Side-chain swaps in a minibinder against a bacterial kinase

The binder covers a kinase surface made of several helices and their neighboring loops, where nonpolar side chains lie among charged and polar ones. All structures and binding effects described here are model predictions, and experiments might show otherwise.

Target sequence: MLHSHFSWQAVFMHINPDHFLQTENGRIINAELNRLAWQRAHLALSEALLATPKPSRLYLLIGAQGAGKSTWAKSTLLVEPGAVIFDAILVQRCERESLIKAAKKHGVDVVATWFTTSLEDCLARNQLRPDDEMVPENAIRNVFKALQPPRLSEGFTEILVVDAQASENAQSSKD

Starting binder, 65 residues: MRFSRRARRYARRYRRELIRQGVPPEEITLEFAFTNPELLYPFNADVDPDDFIEVMEAVYDEFGR

Structure prediction before any mutation:
């Protein structure tokens, strides 16, 4: 067994700003805490891009709340533990630019992961979340109004389309 | 025209609300909006989705001043 290639730290390269909002009394959401959470997420990405060995690639997840992003991220890191996944609301192309630029500066390919989960399914999954993680329904509707599909011209090496699957996953995930 | 004066007033109020909640005023720039996108969507959940794009354009204009 090659213990020198043990990548427990790489398995935790699931970057999600919400991970920095957890408190002992649940998740607290306000503008300043969200600003700090995003600052920490950007810092985590910068540190991941400077890692040795460098990441195999950066996946930028693009989809609304409830689209299945975190589940996909966890599954993907099991089979590609050297990847970095930025799991957040990256709605418009202007919101992706700095992340793509950072990865390209360090020679890390960026893959857009486009979630096509329907509004109806996103709303339903949101209702199953714990109360301190549930977002207002209009937050999801507003994301859907603003979503811009990824384009290769943004600097992605590849665009993956993730089609939200049937209710069988909903039964097993109950998220 | 991308947005009404009503949307512009909303955007100014939204900027003030971010400041009230502790966001440093000097950091509320167009780059801030692009690098903190999640703040735009939960905070604007009281905006009718049919108006949301117009409101968002007004917010970008306000932050880019």
């Amino acid at each position: 067994m090659l213990h020198s290639h043990f990548s427990w730290q790489a398995v935790f390269m699931h970057i999600n700003p919400d991970h920095f909002l957890q408190t002992e009394n649940g998740r607290i959401i306000n503008a300043e805490l969200n600003r700090l959470a995003w600052q920490r997420a950007h810092l985590a990405l910068s540190e991941a891009l400077l890692a040795t060995p460098k990441p195999s690639r950066l996946y930028l997840l693009i989809g609304a709340q409830g689209a299945g992003k975190s589940t996909w991220a966890k599954s993907t890191l099991l089979v590609e533990p050297g990847a970095v996944i930025f799991d957040a609301i990256l709605v418009q192309r202007c919101e992706r630019e700095s992340l793509i630029k950072a990865a390209k500066k360090h020679g890390v390919d960026v893959v857009a992961t486009w979630f096509t989960t329907s509004l109806e399914d996103c709303l339903a999954r949101n209702q199953l979340r714990p109360d301190d993680e549930m977002v207002p329904e209009n937050a999801i509707r507003n994301v859907f109004k603003a979503l811009q599909p990824p384009r290769l011209s943004e600097g992605f090496t590849e665009i993956l389309v993730v089609d939200a699957q049937a209710s069988e996953n909903a039964q097993s995930s109950k998220d | 025209m991308r947005f009404s004066r009503r949307a512009r007033r909303y955007a100014r109020r939204y900027r003030r609300e971010l400041i009230r909640q502790g966001v440093p005023p000097e950091e509320i720039t167009l780059e801030f909006a692009f690098t903190n996108p999640e703040l735009l969507y939960p905070f604007n959940a009281d905006v009718d989705p049919d108006d949301f794009i117009e409101v968002m354009e007004a917010v970008y204009d306000e932050f880019g001043r």

The binder meets the target mainly through its third and fourth helices and the loop between them. Each round makes one or two swaps in the running best, initially the starting binder, and is compared with it.

Round 1. Val23 to Ala shortens a binder loop residue resting on target Ala31 and Glu32, and Phe34 to Leu replaces a second-helix ring lying against target Cys94. Computed binding goes down sharply, and no reliable pose emerges. Both swaps remove nonpolar surface, which may loosen the fit, but their effects cannot be separated.

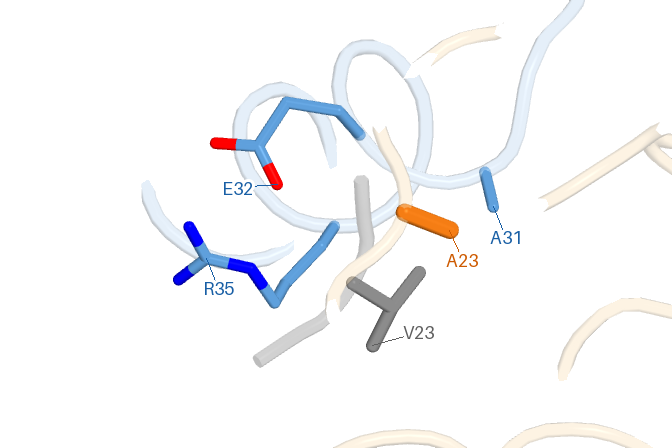
Val23 to Ala near target Ala31, Glu32 and Arg35, with the old side chain gray, the new one orange and target residues blue. Throughout, dashed lines are the polar contacts of just the one model drawn; the text goes by what most predictions agree on, which may be fewer bonds.

Round 2. Pro24 to Glu alters a loop residue that leans on target Arg35, while Tyr60 to Asp alters a fourth-helix residue that only grazes target Gln92, Cys94 and Glu95. The pair is strongly disfavored by the calculation. The binder's placement becomes uncertain, perhaps because the loop loses proline's rigidity or because Asp60 brings negative charge near Glu95.

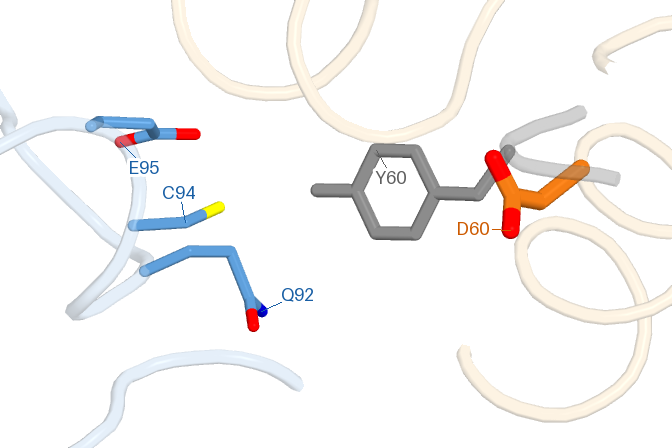
Tyr60 to Asp beside target Gln92, Cys94 and Glu95.

Round 3. Pro37 to Arg changes a third-helix residue set against target Trp38 and Glu95, and Ile53 to Tyr changes a fourth-helix contact with target Ala146. Predicted affinity is much lower, with no dependable pose. Either larger side chain could crowd a site that previously held a compact one.

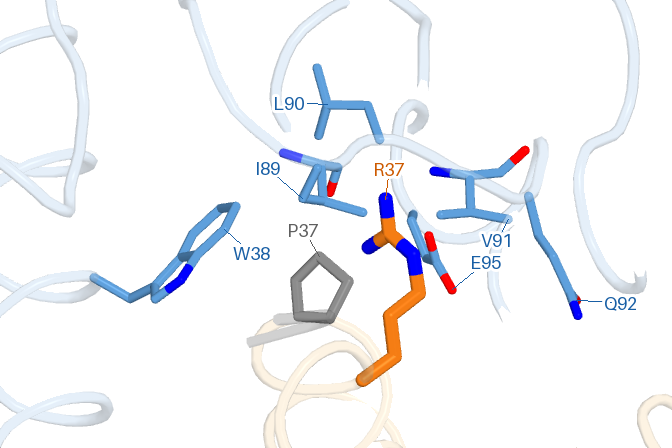
Pro37 to Arg, overlaid on the earlier pose, near target Trp38, Ile89 and Glu95.

Round 4. Ile53 to Leu is made alone, at the residue touching target Ala146. Computed binding goes up, and the variant becomes the running best. Leu53 keeps that contact, and binder Tyr41 gains one with target Ala139. Leucine has the same size as isoleucine but branches farther from the backbone, which generally suits a helix and may let this one settle better.

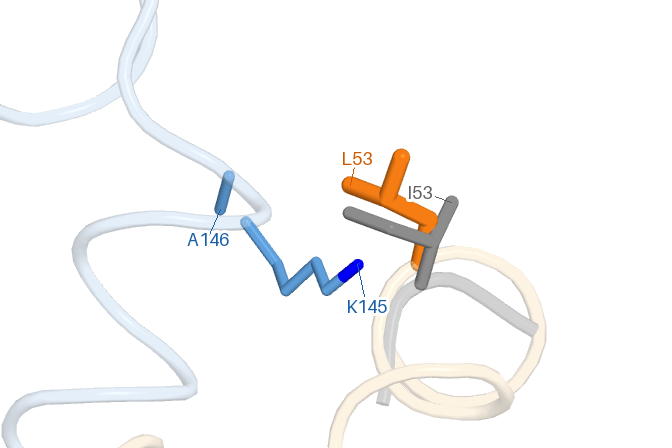
Ile53 to Leu beside target Lys145 and Ala146.

Round 5. Thr35 to Arg replaces a second-helix residue in faint contact with target Trp38, His42 and Ser98. Glu38 to Arg replaces a third-helix residue that lies on target Trp38 and Ile89, close to the like charge of target Asp18. The variant is far inferior by the score. It has no trustworthy pose, so the contacts cannot show which arginine is poorly accommodated.

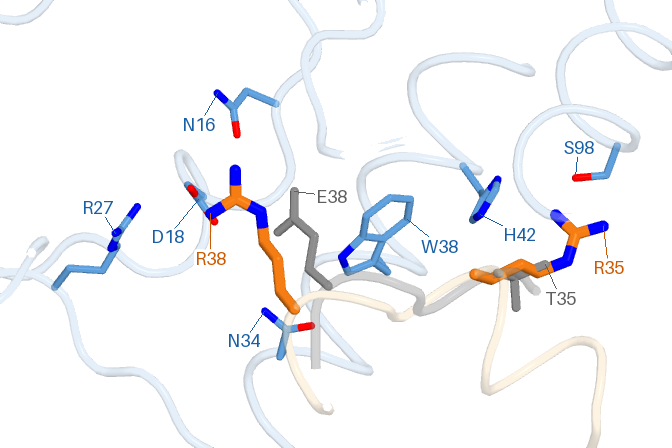
Glu38 to Arg and Thr35 to Arg, overlaid on the earlier pose, near target Asp18, Trp38, His42 and Ser98.

Round 6. Tyr41 to Leu removes a third-helix ring nestled among target Val91, Ala139, Asn142 and Val143. Predicted affinity is lower. Leu41 reaches only target Ile89, and although the binder gains a salt bridge and backbone hydrogen bonds elsewhere, it loses packing on target Ala31, Glu32 and Ala139. Leucine is probably too short to span the largely nonpolar pocket that tyrosine fills.

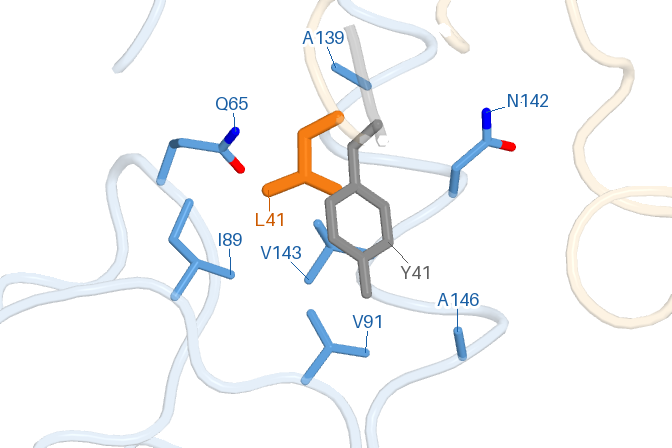
Tyr41 to Leu among target Ile89, Val91, Ala139, Asn142 and Val143.

Round 7. Ala45 to Thr enlarges a loop residue that sits on target Pro136 and Asn138 and hydrogen bonds to the latter through the backbone. Computed binding falls steeply, and the model cannot place the binder with confidence. A branched side chain may be awkward in this version of the interface, though no contacts are available to establish the cause.

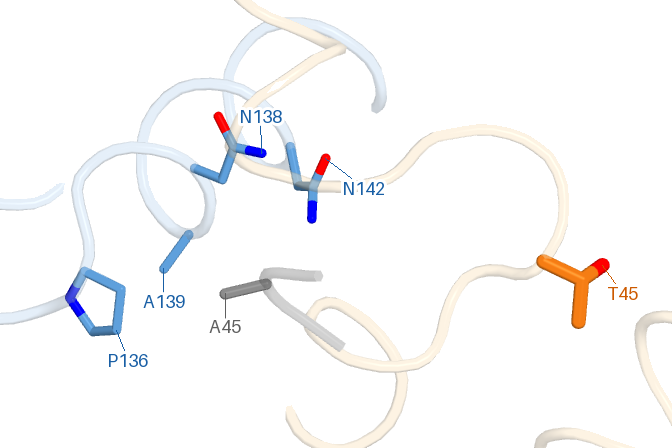
Ala45 to Thr, overlaid on the earlier pose, near target Pro136, Asn138 and Ala139.

Round 8. Asn36 to Asp puts a charge on a loop residue touching target Arg35 and Trp38, and Ala45 to Val again changes the contact with target Pro136 and Asn138. The calculation heavily disfavors the combination and yields no settled pose. Valine branches as threonine does and may meet the same difficulty here, but Asp36 could also be responsible.

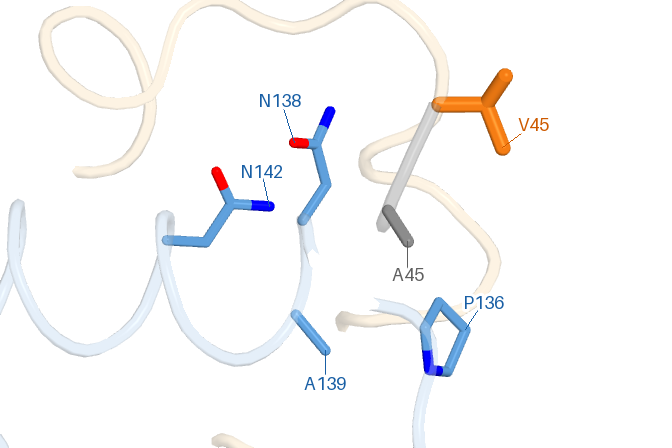
Ala45 to Val, overlaid on the earlier pose, near target Pro136, Asn138 and Ala139.

Round 9. Phe34 to Trp enlarges the ring on target Cys94, while Met56 to Ser shortens a fourth-helix side chain spanning target Gln92 and Ala146. By the score, the result is markedly inferior. Trp34 still touches Cys94, but Ser56 makes no lasting contact, and binder Pro42 leaves target Ala139. Losing methionine's nonpolar reach is a plausible cause, although the tryptophan may contribute.

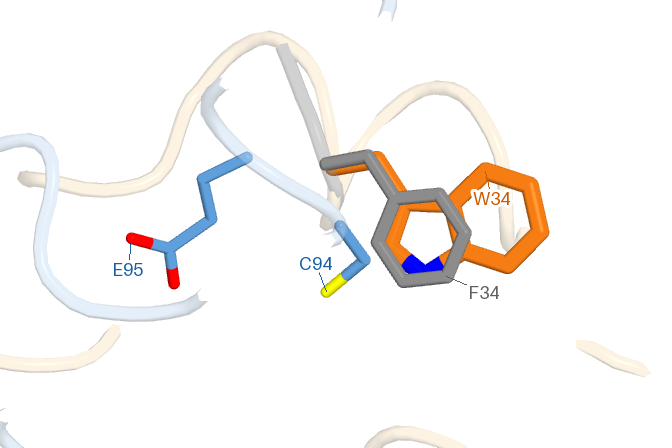
Phe34 to Trp beside target Cys94 and Glu95.

Round 10. Pro24 to Ile changes a loop residue now just brushing target Glu32 and Arg35, and Leu53 to Phe puts a ring at the contact with target Ala146. Predicted affinity is far lower, and the pose is unresolved. Together with round 3, this suggests limited room for a ring at binder position 53, though both rounds include a second swap.

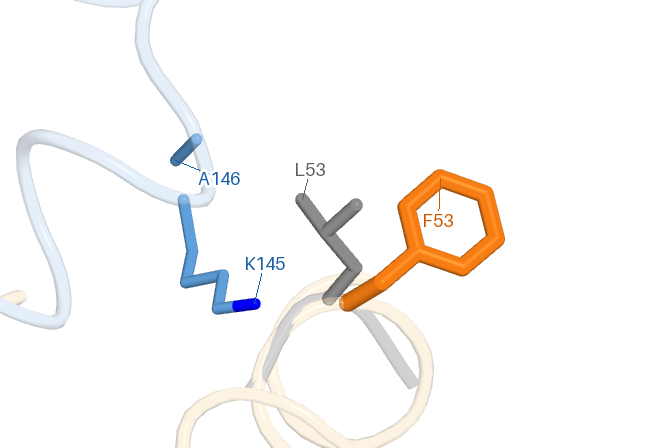
Leu53 to Phe, overlaid on the earlier pose, beside target Lys145 and Ala146.

Round 11. Thr35 to Phe and Leu53 to Trp introduce two aromatics, the first at the light contact with target Trp38, His42 and Ser98, the second at target Ala146. Computed binding drops by a wide margin, leaving no credible pose. Excess bulk at either site could explain the result.

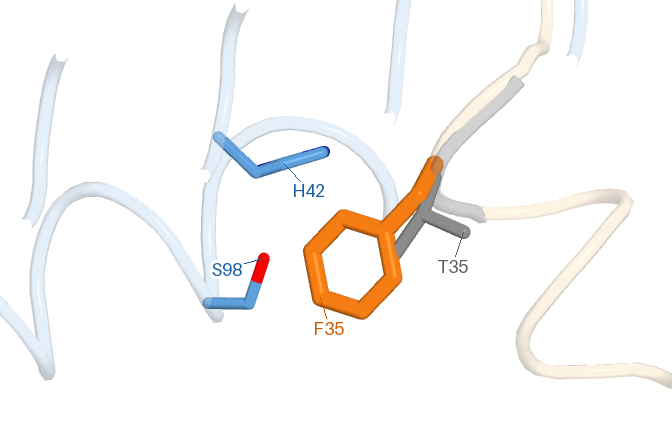
Thr35 to Phe, overlaid on the earlier pose, near target His42 and Ser98.

Round 12. Glu38 to Arg is made by itself, reversing the charge of the residue near target Asp18, Trp38 and Ile89. The swap is strongly disfavored by the calculation. Arg38 does form a salt bridge with Asp18 and packs on target Asn34 and Trp38, and binder Glu27 pairs with target Arg35. However, binder Val23, Tyr41 and Pro42 lose their respective contacts with target Glu32, Asn142 and Ala139. In this setting, the new charge pairs apparently fail to offset the disturbed packing.

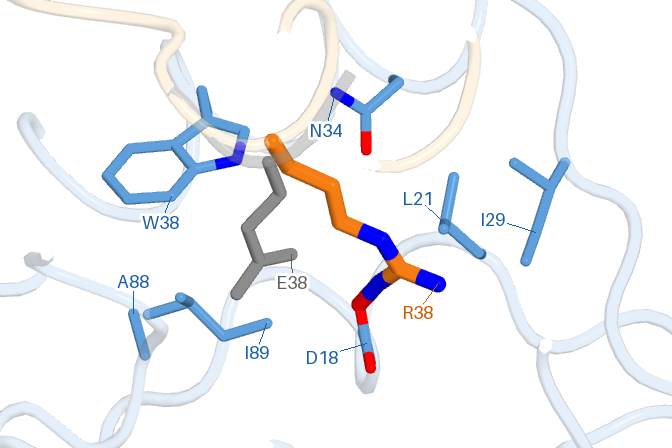
Glu38 to Arg among target Asp18, Asn34, Trp38 and Ile89.

Round 13. Phe34 to Ile removes the ring on target Cys94, and Tyr60 to Asn removes the one skimming target Gln92, Cys94 and Glu95. The variant proves far inferior by the score and has no reliable placement. The two rings may jointly cover this patch or support the binder's own fold, but neither is tested alone.

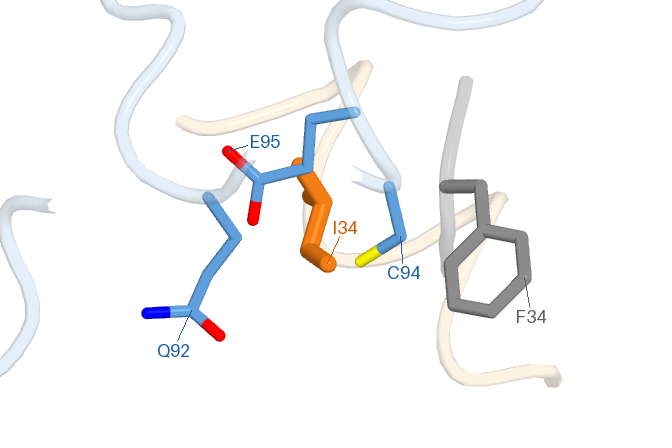
Phe34 to Ile, overlaid on the earlier pose, near target Gln92, Cys94 and Glu95.

Round 14. Pro37 to Lys is the only swap, at the residue against target Trp38 and Glu95. Predicted affinity is much lower, and no convincing pose is found. Lysine could in principle pair with Glu95, but proline's compact ring probably matters more, both for lying against tryptophan and for shaping the start of the third helix. The same reasoning fits arginine in round 3.

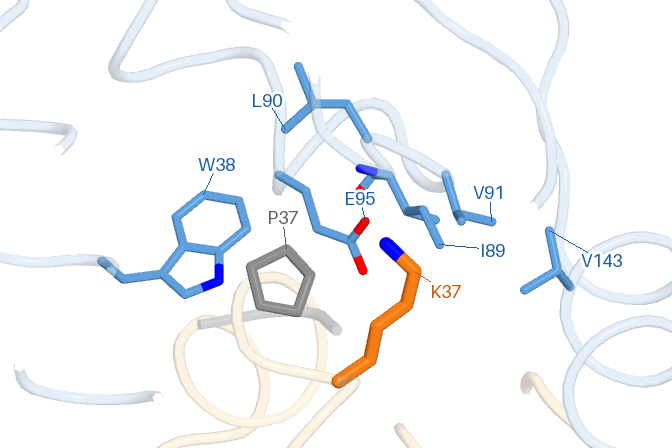
Pro37 to Lys, overlaid on the earlier pose, near target Trp38, Val91 and Glu95.

Round 15. Glu38 to Arg, at the residue near target Asp18, is combined with Pro42 to Glu, at a third-helix residue resting on target Ala139. Computed binding goes up, and both swaps enter the running best. Arg38 forms a salt bridge with Asp18 and packs on target Ile29, despite the like charge of target Arg27 nearby, while Glu42 touches target Val135. Binder Tyr41 trades target Ala139 and Asn142 for Ala146, and binder Ala45 picks up Ala139. Only Glu42 distinguishes this variant from round 12, so it makes the difference when Arg38 is present. Replacing proline may let the helix adjust, or glutamate may balance the arginine one turn away.

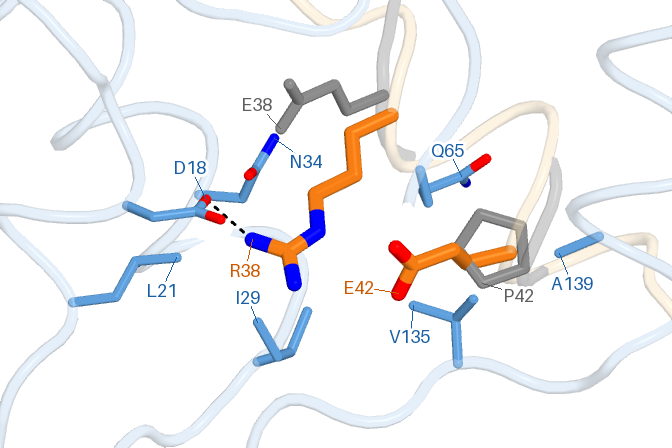
Glu38 to Arg and Pro42 to Glu near target Asp18, Ile29, Val135 and Ala139.

Round 16. Glu27 to Ser shortens a loop residue that forms a salt bridge with target Arg35. Ala45 to Thr enlarges the residue on target Pro136, Asn138 and Ala139. The pair is favored by the calculation and is carried forward. Ser27 scarcely reaches Arg35, but binder Pro24 and Asn36 now pack against it, and binder Val23 regains target Glu32. Thr45 keeps all of alanine's contacts, while binder Val47 loses backbone hydrogen bonds to target Asn138 and Asn142. Closer packing around Arg35 may compensate, though neither swap can be credited alone. The contrast with round 7 suggests that threonine's effect depends on the changes at binder positions 27, 38 or 42.

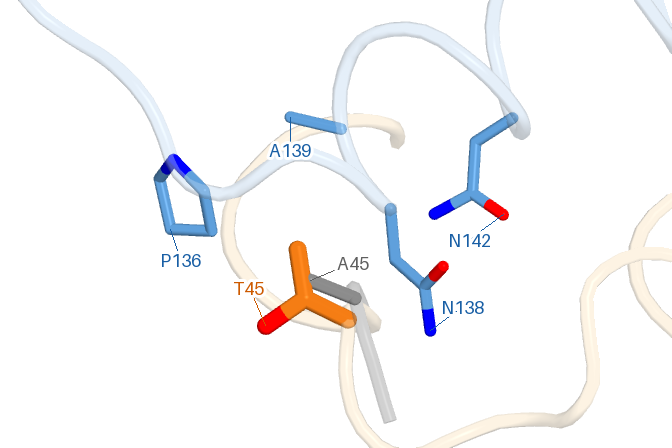
Ala45 to Thr beside target Pro136, Asn138, Ala139 and Asn142.

The best design overall comes from round 16 and carries Ser27, Arg38, Glu42, Thr45 and Leu53. Its predicted affinity is much higher than that of the starting binder, and its interface is modelled with confidence.

Final binder: MRFSRRARRYARRYRRELIRQGVPPESITLEFAFTNPRLLYEFNTDVDPDDFLEVMEAVYDEFGR

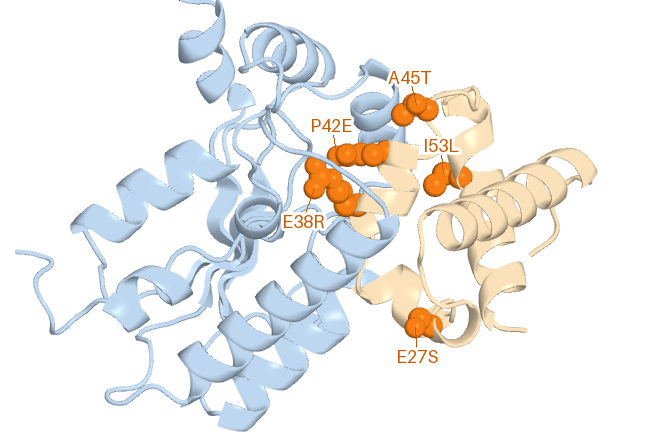
The whole final complex, with the target pale blue, the binder pale orange and side chains that differ from the start as orange spheres.

The predictions favor an interface centered on the binder's third helix. Compact Pro37 lies against target Trp38, and Tyr41 fills the pocket around target Ile89, Val91 and Val143 while hydrogen bonding to target Glu95. Arg38 answers target Asp18, but is favored only in the company of Glu42, which hydrogen bonds to target Gln65 in the final model.

On the fourth helix, the calculation prefers leucine to isoleucine at position 53, against target Ala146. Nearby, binder Met56 reaches target Gln92, and binder Asp50 pairs with target Lys145. Elsewhere, binder Phe34 covers target Cys94, and binder Val23, Leu39 and Phe43 gather around target Ala31. Target Arg35 can be met by packing, without a salt bridge.

The clearest swaps to avoid, by these predictions, are lysine at binder position 37, leucine at 41, and Arg38 with Pro42 still in place. Rings at 53, large residues at 35, serine at 56 and replacements of Pro24, Phe34 or Tyr60 are also suspect, although they appear only in paired swaps. Threonine at 45 is tolerated in the final design but not in an earlier one, so it needs to be judged with the rest of the interface.